# Mutating a nanobody against a Methanoculleus DUF86 protein

One glutamate stands out on the surface of our target, a DUF86 domain-containing protein from Methanoculleus. It projects from a helix beside a patch of methionines, leucines and valines, and four consecutive residues of the starting nanobody hydrogen-bond to it through their backbone. All structures and binding outcomes here come from computation, not from measurement.

Target sequence: MKRDSVYLAHILEEMEFIEAYFSGRSFEEIVRDEVMKRSVLRSLEVIGEASKNLSPEVRARYPDIPWNGMARMRDRLIHGYFSVRWELVLDVVQNEVPAAKPKIQAVYSALLSEEGRDR

Starting nanobody (VHH, 124 residues): QVQLQESGGGLVQAGGSLKLSCTASGLAEDIIAMGWFRQIARKKREFVASIRVVFGLANYLDSVKGRFIISRDDAKNTLYLQMNSLKPEDTAVYYCAATEKPGPNMKESDVDYWGQGTQVTVSS

Co-folded model of the target and the binder:
Amino acid sequence: MKRDSVYLAHILEEMEFIEAYFSGRSFEEIVRDEVMKRSVLRSLEVIGEASKNLSPEVRARYPDIPWNGMARMRDRLIHGYFSVRWELVLDVVQNEVPAAKPKIQAVYSALLSEEGRDR
Amino acid sequence: QVQLQESGGGLVQAGGSLKLSCTASGLAEDIIAMGWFRQIARKKREFVASIRVVFGLANYLDSVKGRFIISRDDAKNTLYLQMNSLKPEDTAVYYCAATEKPGPNMKESDVDYWGQGTQVTVSS
């Protein structure tokens, strides 16, 4: 539980970065810019890795959050060993991250309350 | 060309359950989201549920939330709709849908591929 809140904080930090720098960007703006492409992929990798490290107990408690999909997203985004499906990356950035972030924020806040036992 | 085939419809008593399936065939590589719409007699098709293909984030019509569960099996290219606590007002033709278009919600106008529909009838 205490380690789970750290992983949730990492996920939220990356989702905030994605929203701050990539919301409102067009597909062309992202795919033409090697720094943006590498930045967004790195953020998605961190989200996936942190999601893998969440305890089974937290994942079972909050089944409405797509923990497994977040943890395994790399397999869905990459063709073979080097091609990225940028259409799907754009959808994650513009739709899945903004929709998931408030749900994950609520889980994070709940776990912090439990860890502190504050009421 | 993506083709969608539904199954699992039928007649059920109120309070009962059904599980719909939708198998996708063809070149589905660009599908961003899949979902279910329903058409109640003499009304426009209405959104029921959708699932996005990367995270698997689901969205539901408010009146079915908590009763219906959408899921997807990537290995089988199959979309499911588990319908629990069915009510007579759930009686409709249920259509599988898929889109290649990004967007926050799956609108009927954004659907690129439709199934043929499967009838669900909930008796009192």

Numbering runs sequentially along each chain and follows no antibody scheme. The glutamate is the target's E96, and the nanobody meets it with CDR2. Each design is compared with the running best, which at first is the starting nanobody.

## F55R

The predicted consequence of F55R is greatly weakened binding. F55, in CDR2, nestles among the target's P66, M70, M73, V92, E96 and V97, and its backbone hydrogen-bonds to E96. With arginine, the nanobody can no longer be placed reliably on the target. A likely reason is the cost of pushing a charge into mostly nonpolar surroundings. F55 stays.

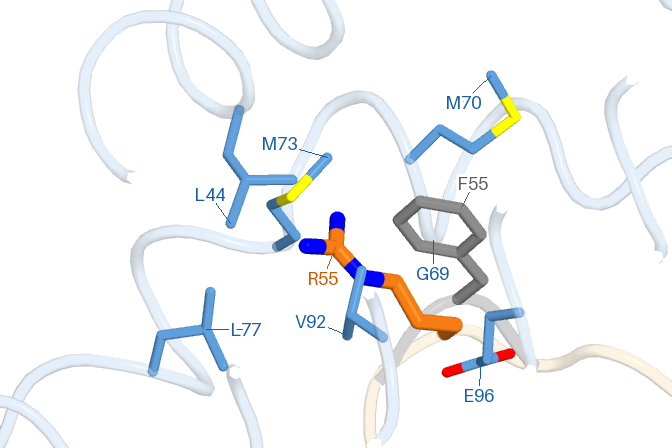
F55R laid onto the earlier design's pose near the target's M70, M73, V92 and E96, with the old side chain gray, the new one orange and target residues blue. Each close-up shows one of several predicted models, with close polar atoms joined by dashes; a bond that most other predictions lack is treated as absent in the text.

## E29T

Carrying E29T, the nanobody is predicted to bind about as well as the running best. This CDR1 residue hydrogen-bonds to the target's R85 through its backbone, and threonine does the same, which may be why the side chain matters little. E29 is retained.

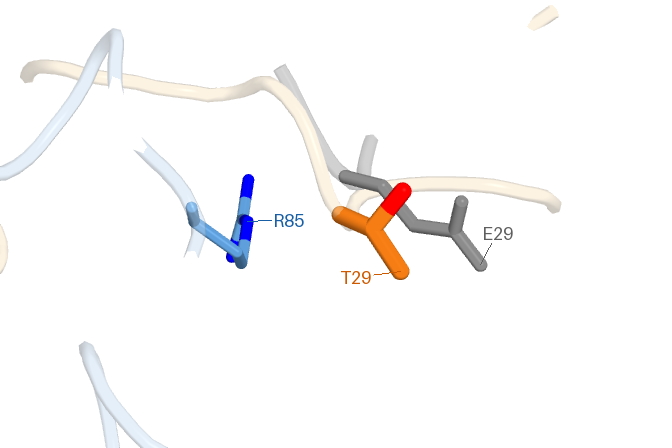
E29T beside the target's R85.

## V54D

V54D is computed to be strongly affinity-reducing. In CDR2, V54 rests against the target's M73, L77, L88 and V92, with a backbone hydrogen bond to E96. The aspartate variant yields no dependable binding mode. Its carboxylate would presumably have to shed water beside nonpolar residues while facing the negative charge of E96. The mutation is dropped.

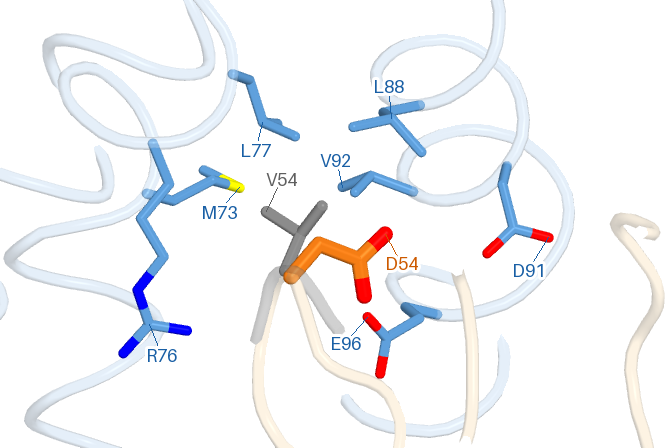
V54D with the target's M73, L77, L88, V92 and E96.

## G56P

G56P is predicted to be highly unfavorable for binding. G56 supplies another of CDR2's backbone hydrogen bonds to the target's E96, and with proline no convincing complex emerges. Proline lacks an amide hydrogen and restricts backbone angles, so it may distort the loop around E96. Glycine stays.

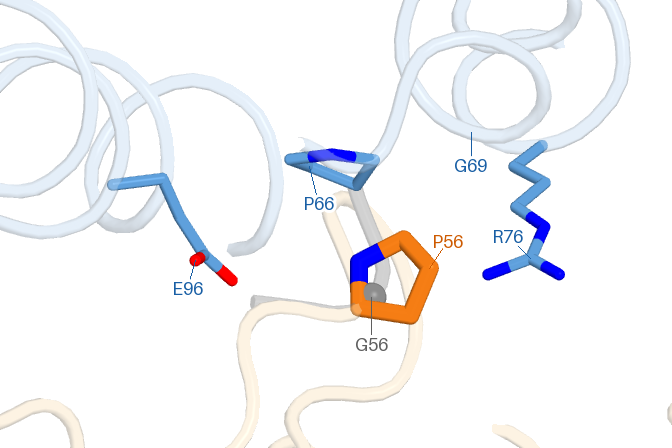
G56P near the target's P66, G69, R76 and E96.

## R52E

Taken alone, the R52E variant is expected to bind less tightly than the running best. R52, in CDR2, forms a salt bridge with the target's D91 and leans on N95 and E96. Glutamate still touches E96, but puts a negative charge close to both acids, so attraction probably becomes repulsion. Elsewhere, the nanobody's L57 loses its backbone bond to E96, while its E29 gains a hydrogen bond to the target's H79. The running best stands.

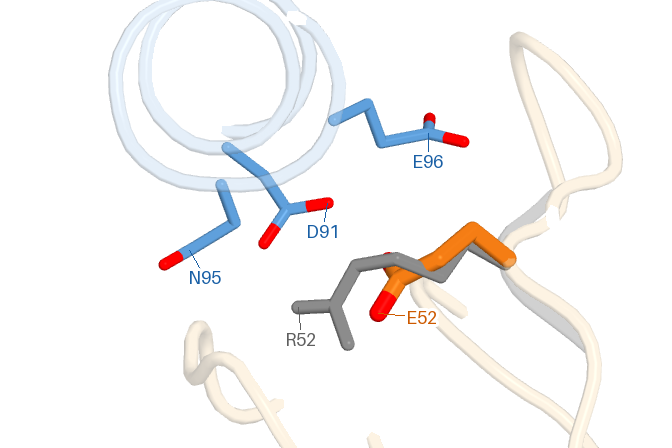
R52E facing the target's D91, N95 and E96.

## V54K

The modelled consequence of V54K is much weaker binding. Where valine fits against the target's M73, L77, L88 and V92, lysine leaves the nanobody without a trustworthy placement. Both signs of charge have now fared badly here, suggesting that this nonpolar patch resists charge of either kind. V54 remains.

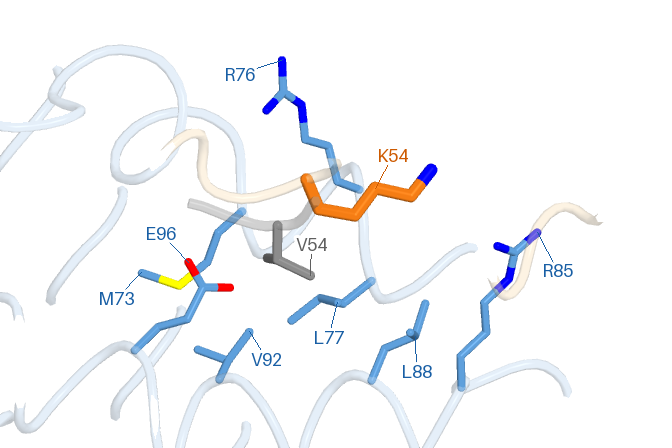
V54K with the target's M73, L77, L88 and V92.

## F55M

Carrying F55M, the nanobody is predicted to be a stronger binder than the running best. Methionine keeps contact with the target's M70, M73 and E96, along with the backbone bond to E96, but gives up P66, V92 and V97.

The wider interface shifts too. The nanobody's L57 reaches the target's A100, and CDR3 engages the target's D91 through packing by P102 and a backbone hydrogen bond from G103. Meanwhile, the nanobody's R52 leaves N95, and its V53 and V54 lose backbone bonds to the target's R76 and E96, respectively. Perhaps a flexible nonpolar side chain lets the loops settle more comfortably than a rigid ring does. F55M is carried forward.

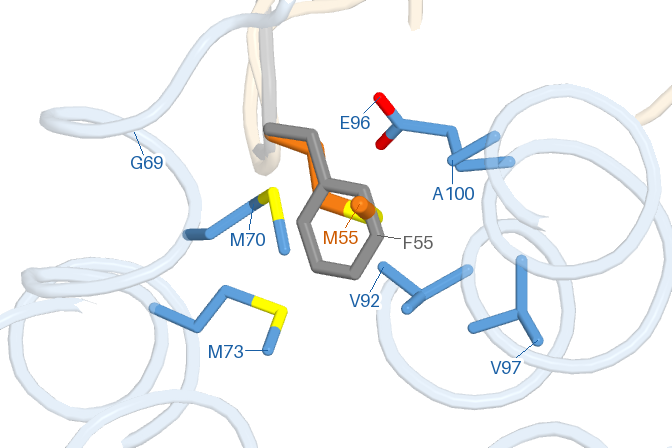
F55M among the target's M70, M73, V92, E96 and V97.

## G56T

G56T comes out as affinity-neutral in the prediction. Threonine trades glycine's backbone bond to the target's E96 for contact with G69, and the nanobody's L57 stops packing against E96 and A100. That hydrogen bond therefore looks dispensable, at least with M55 present. The mutation is not kept.

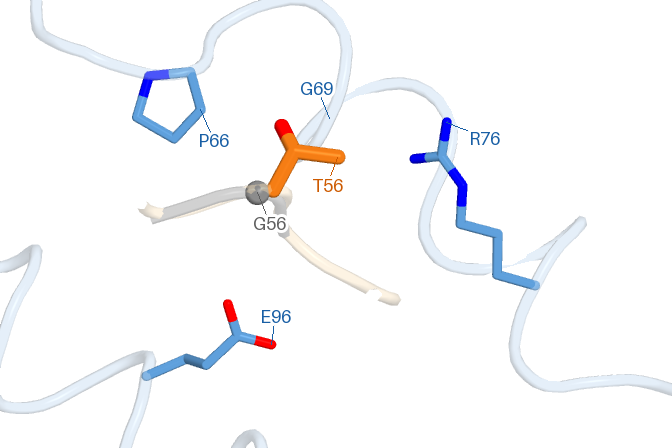
G56T near the target's G69 and E96.

## G56Y

G56Y is predicted to be neutral for binding. Tyrosine also forfeits the bond to the target's E96, lying instead against G69 and R76, while the nanobody's L57 loses touch with A100. Since a large ring is tolerated, proline's problem is more plausibly backbone geometry than bulk, though that design still had F55. G56 stays.

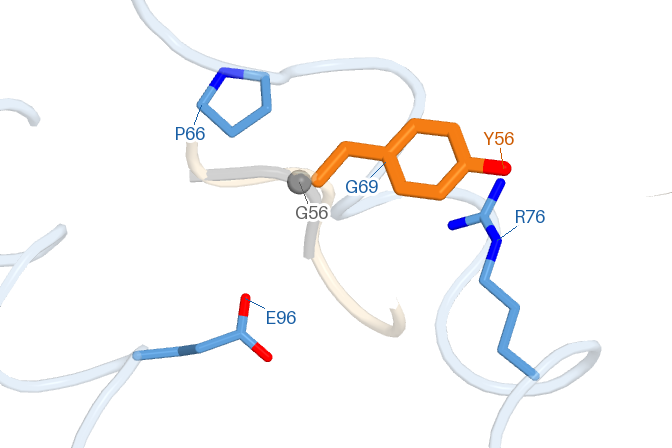
G56Y near the target's G69, R76 and E96.

## P104T

By the prediction, the P104T variant may well bind as tightly as the running best. Proline and threonine both merely graze the target's N95 from this CDR3 position, so little seems to be at stake. The nanobody's L57 regains its backbone bond to the target's E96 without evident benefit. P104 is retained.

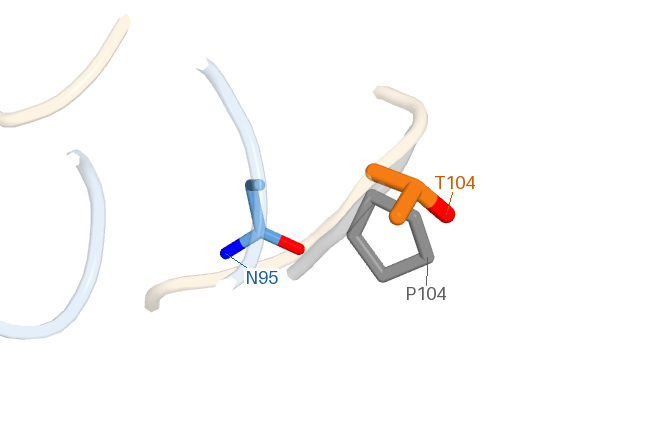
P104T beside the target's N95.

## L57D

The computed consequence of L57D is weakened binding. In CDR2, L57 spreads across the target's P66, E96, A99, A100 and K103. Aspartate replaces that packing with a salt bridge to K103 and a backbone bond to E96. The nanobody's R52 also recovers contact with N95, while its P102 parts from D91. The new polar links apparently cannot repay the lost packing, and leucine stays.

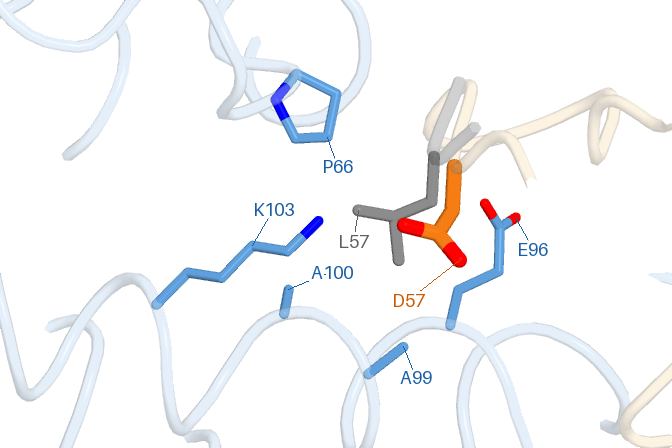
L57D with the target's P66, E96, A99, A100 and K103.

## E29D

With E29D, the nanobody is predicted to bind much like the running best. The shorter acid keeps the backbone bond to the target's R85 and now packs against it too, while the nanobody's G56 loses its bond to E96. As with threonine, side-chain identity seems unimportant here. The mutation is set aside.

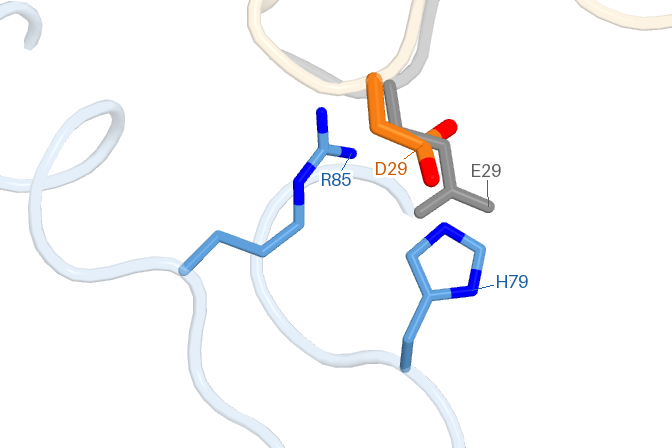
E29D near the target's H79 and R85.

## R52K

R52K is modelled as affinity-enhancing. Like arginine, lysine forms a salt bridge with the target's D91 and lies against E96. Together with R52E, this suggests that the acidic surface prefers a positive partner, but the unchanged contacts do not explain lysine's advantage. The running best becomes F55M+R52K.

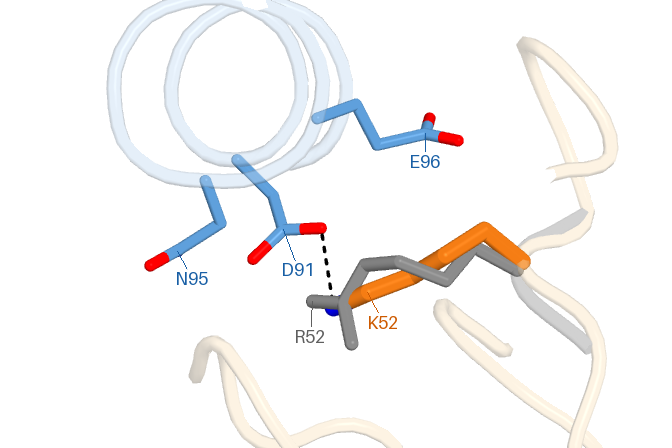
R52K facing the target's D91, N95 and E96.

## G103H

G103H is expected to be neutral for binding. Histidine preserves this CDR3 position's backbone hydrogen bond to the target's D91 and adds one to N95. An extra hydrogen bond often just replaces one made with water, which could explain the lack of gain. G103 remains.

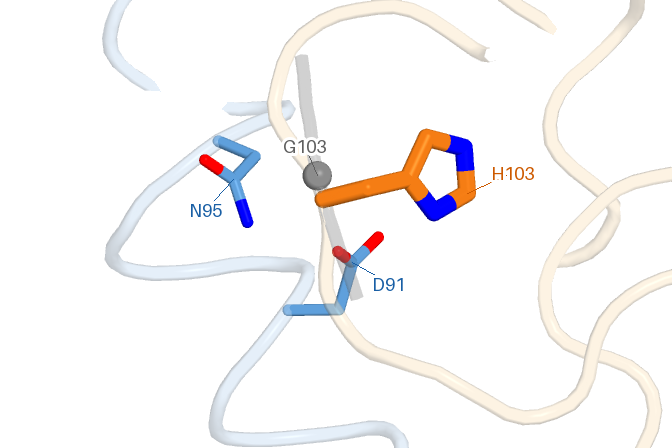
G103H beside the target's D91 and N95.

## V54S

The V54S variant is predicted to bind about as tightly as the running best. Valine contacts the target's M73, L77, L88 and V92, and by now its backbone bonds to R76. Serine gives these up for a hydrogen bond to E96, and the nanobody's L57 adds a backbone bond to the same glutamate.

Nonpolar packing thus appears replaceable here. Aspartate and lysine may suffer mainly from their charge, although they are tested without F55M+R52K. Valine is kept.

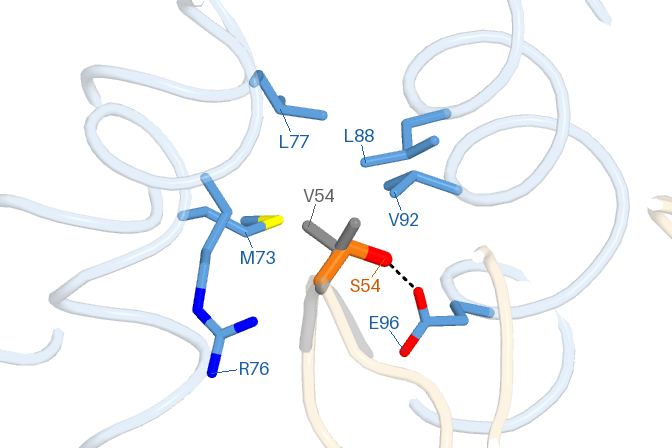
V54S with the target's M73, R76, L77, L88, V92 and E96.

## I31V

The predicted consequence of I31V is preserved binding. I31, in CDR1, only brushes the target's L88, and valine makes similarly faint contact with L88 and R76. Removing one carbon at the rim of the interface probably changes little. The running best is unchanged.

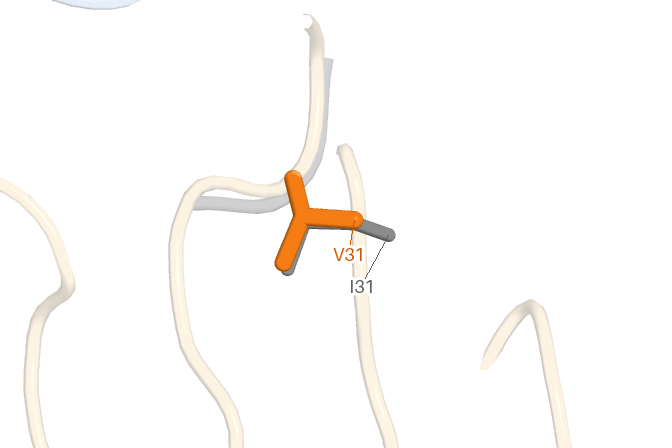
I31V on the nanobody, with no target residue close enough to be drawn.

## P102R

Carrying P102R, the nanobody is expected to bind more strongly than the running best. In CDR3, proline rests against the target's D91. Arginine keeps that contact, extends along L90 and forms a salt bridge with E87. Its long stem and positive tip seem well matched to a helix offering both a leucine and acids. P102R is carried forward.

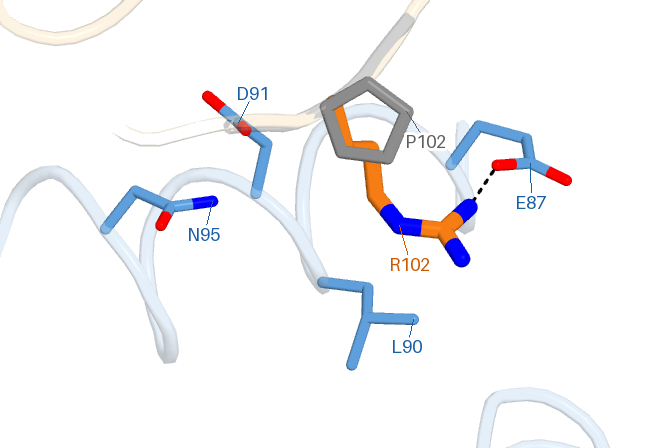
P102R alongside the target's E87, L90, D91 and N95.

## L57K

L57K is computed to be affinity-reducing. Of leucine's packing against the target's P66, E96, A99, A100 and K103, lysine retains only A99, though it adds a backbone bond to E96. Both charged replacements lose packing and predicted affinity, which points to a preference for nonpolar coverage. L57 stays.

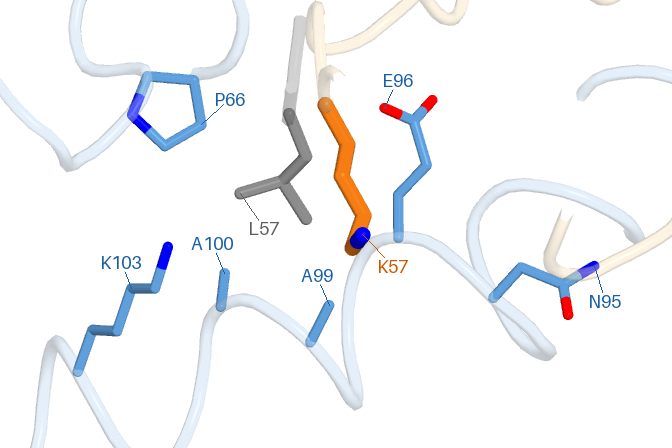
L57K with the target's P66, E96, A99, A100 and K103.

## F55M+R52K+P102R

The best design overall combines F55M+R52K+P102R. It is predicted to bind far better than the starting nanobody, and its interface is modelled with confidence.

Final sequence: QVQLQESGGGLVQAGGSLKLSCTASGLAEDIIAMGWFRQIARKKREFVASIKVVMGLANYLDSVKGRFIISRDDAKNTLYLQMNSLKPEDTAVYYCAATEKRGPNMKESDVDYWGQGTQVTVSS

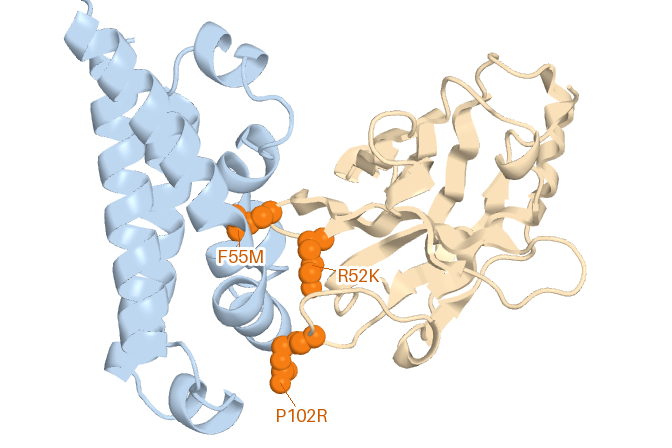
The final complex, with the target pale blue, the nanobody pale orange and the side chains of F55M+R52K+P102R as orange spheres.

## What this target wants from a binder

The predictions favor a CDR2 that offers backbone hydrogen bonds to the target's E96 and uncharged side chains to the surface around it. On the nanobody, that means methionine over phenylalanine at 55, facing the target's M70 and M73, and leucine at 57. Position 54 accepts valine or serine, and position 56 accepts glycine, threonine or tyrosine.

They also favor positive charge opposite the target's acids: lysine at nanobody position 52 for D91, and arginine at 102 for E87. The nanobody's I32 packs against the target's L88 and D91, and its D74 pairs with the target's R76, but neither position is tested. The mutations tried at nanobody positions 29, 31, 103 and 104 make little predicted difference.

The changes to avoid in the nanobody, according to the predictions, are a charge of either sign at 54 or 57, arginine at 55, proline at 56 and an acid at 52.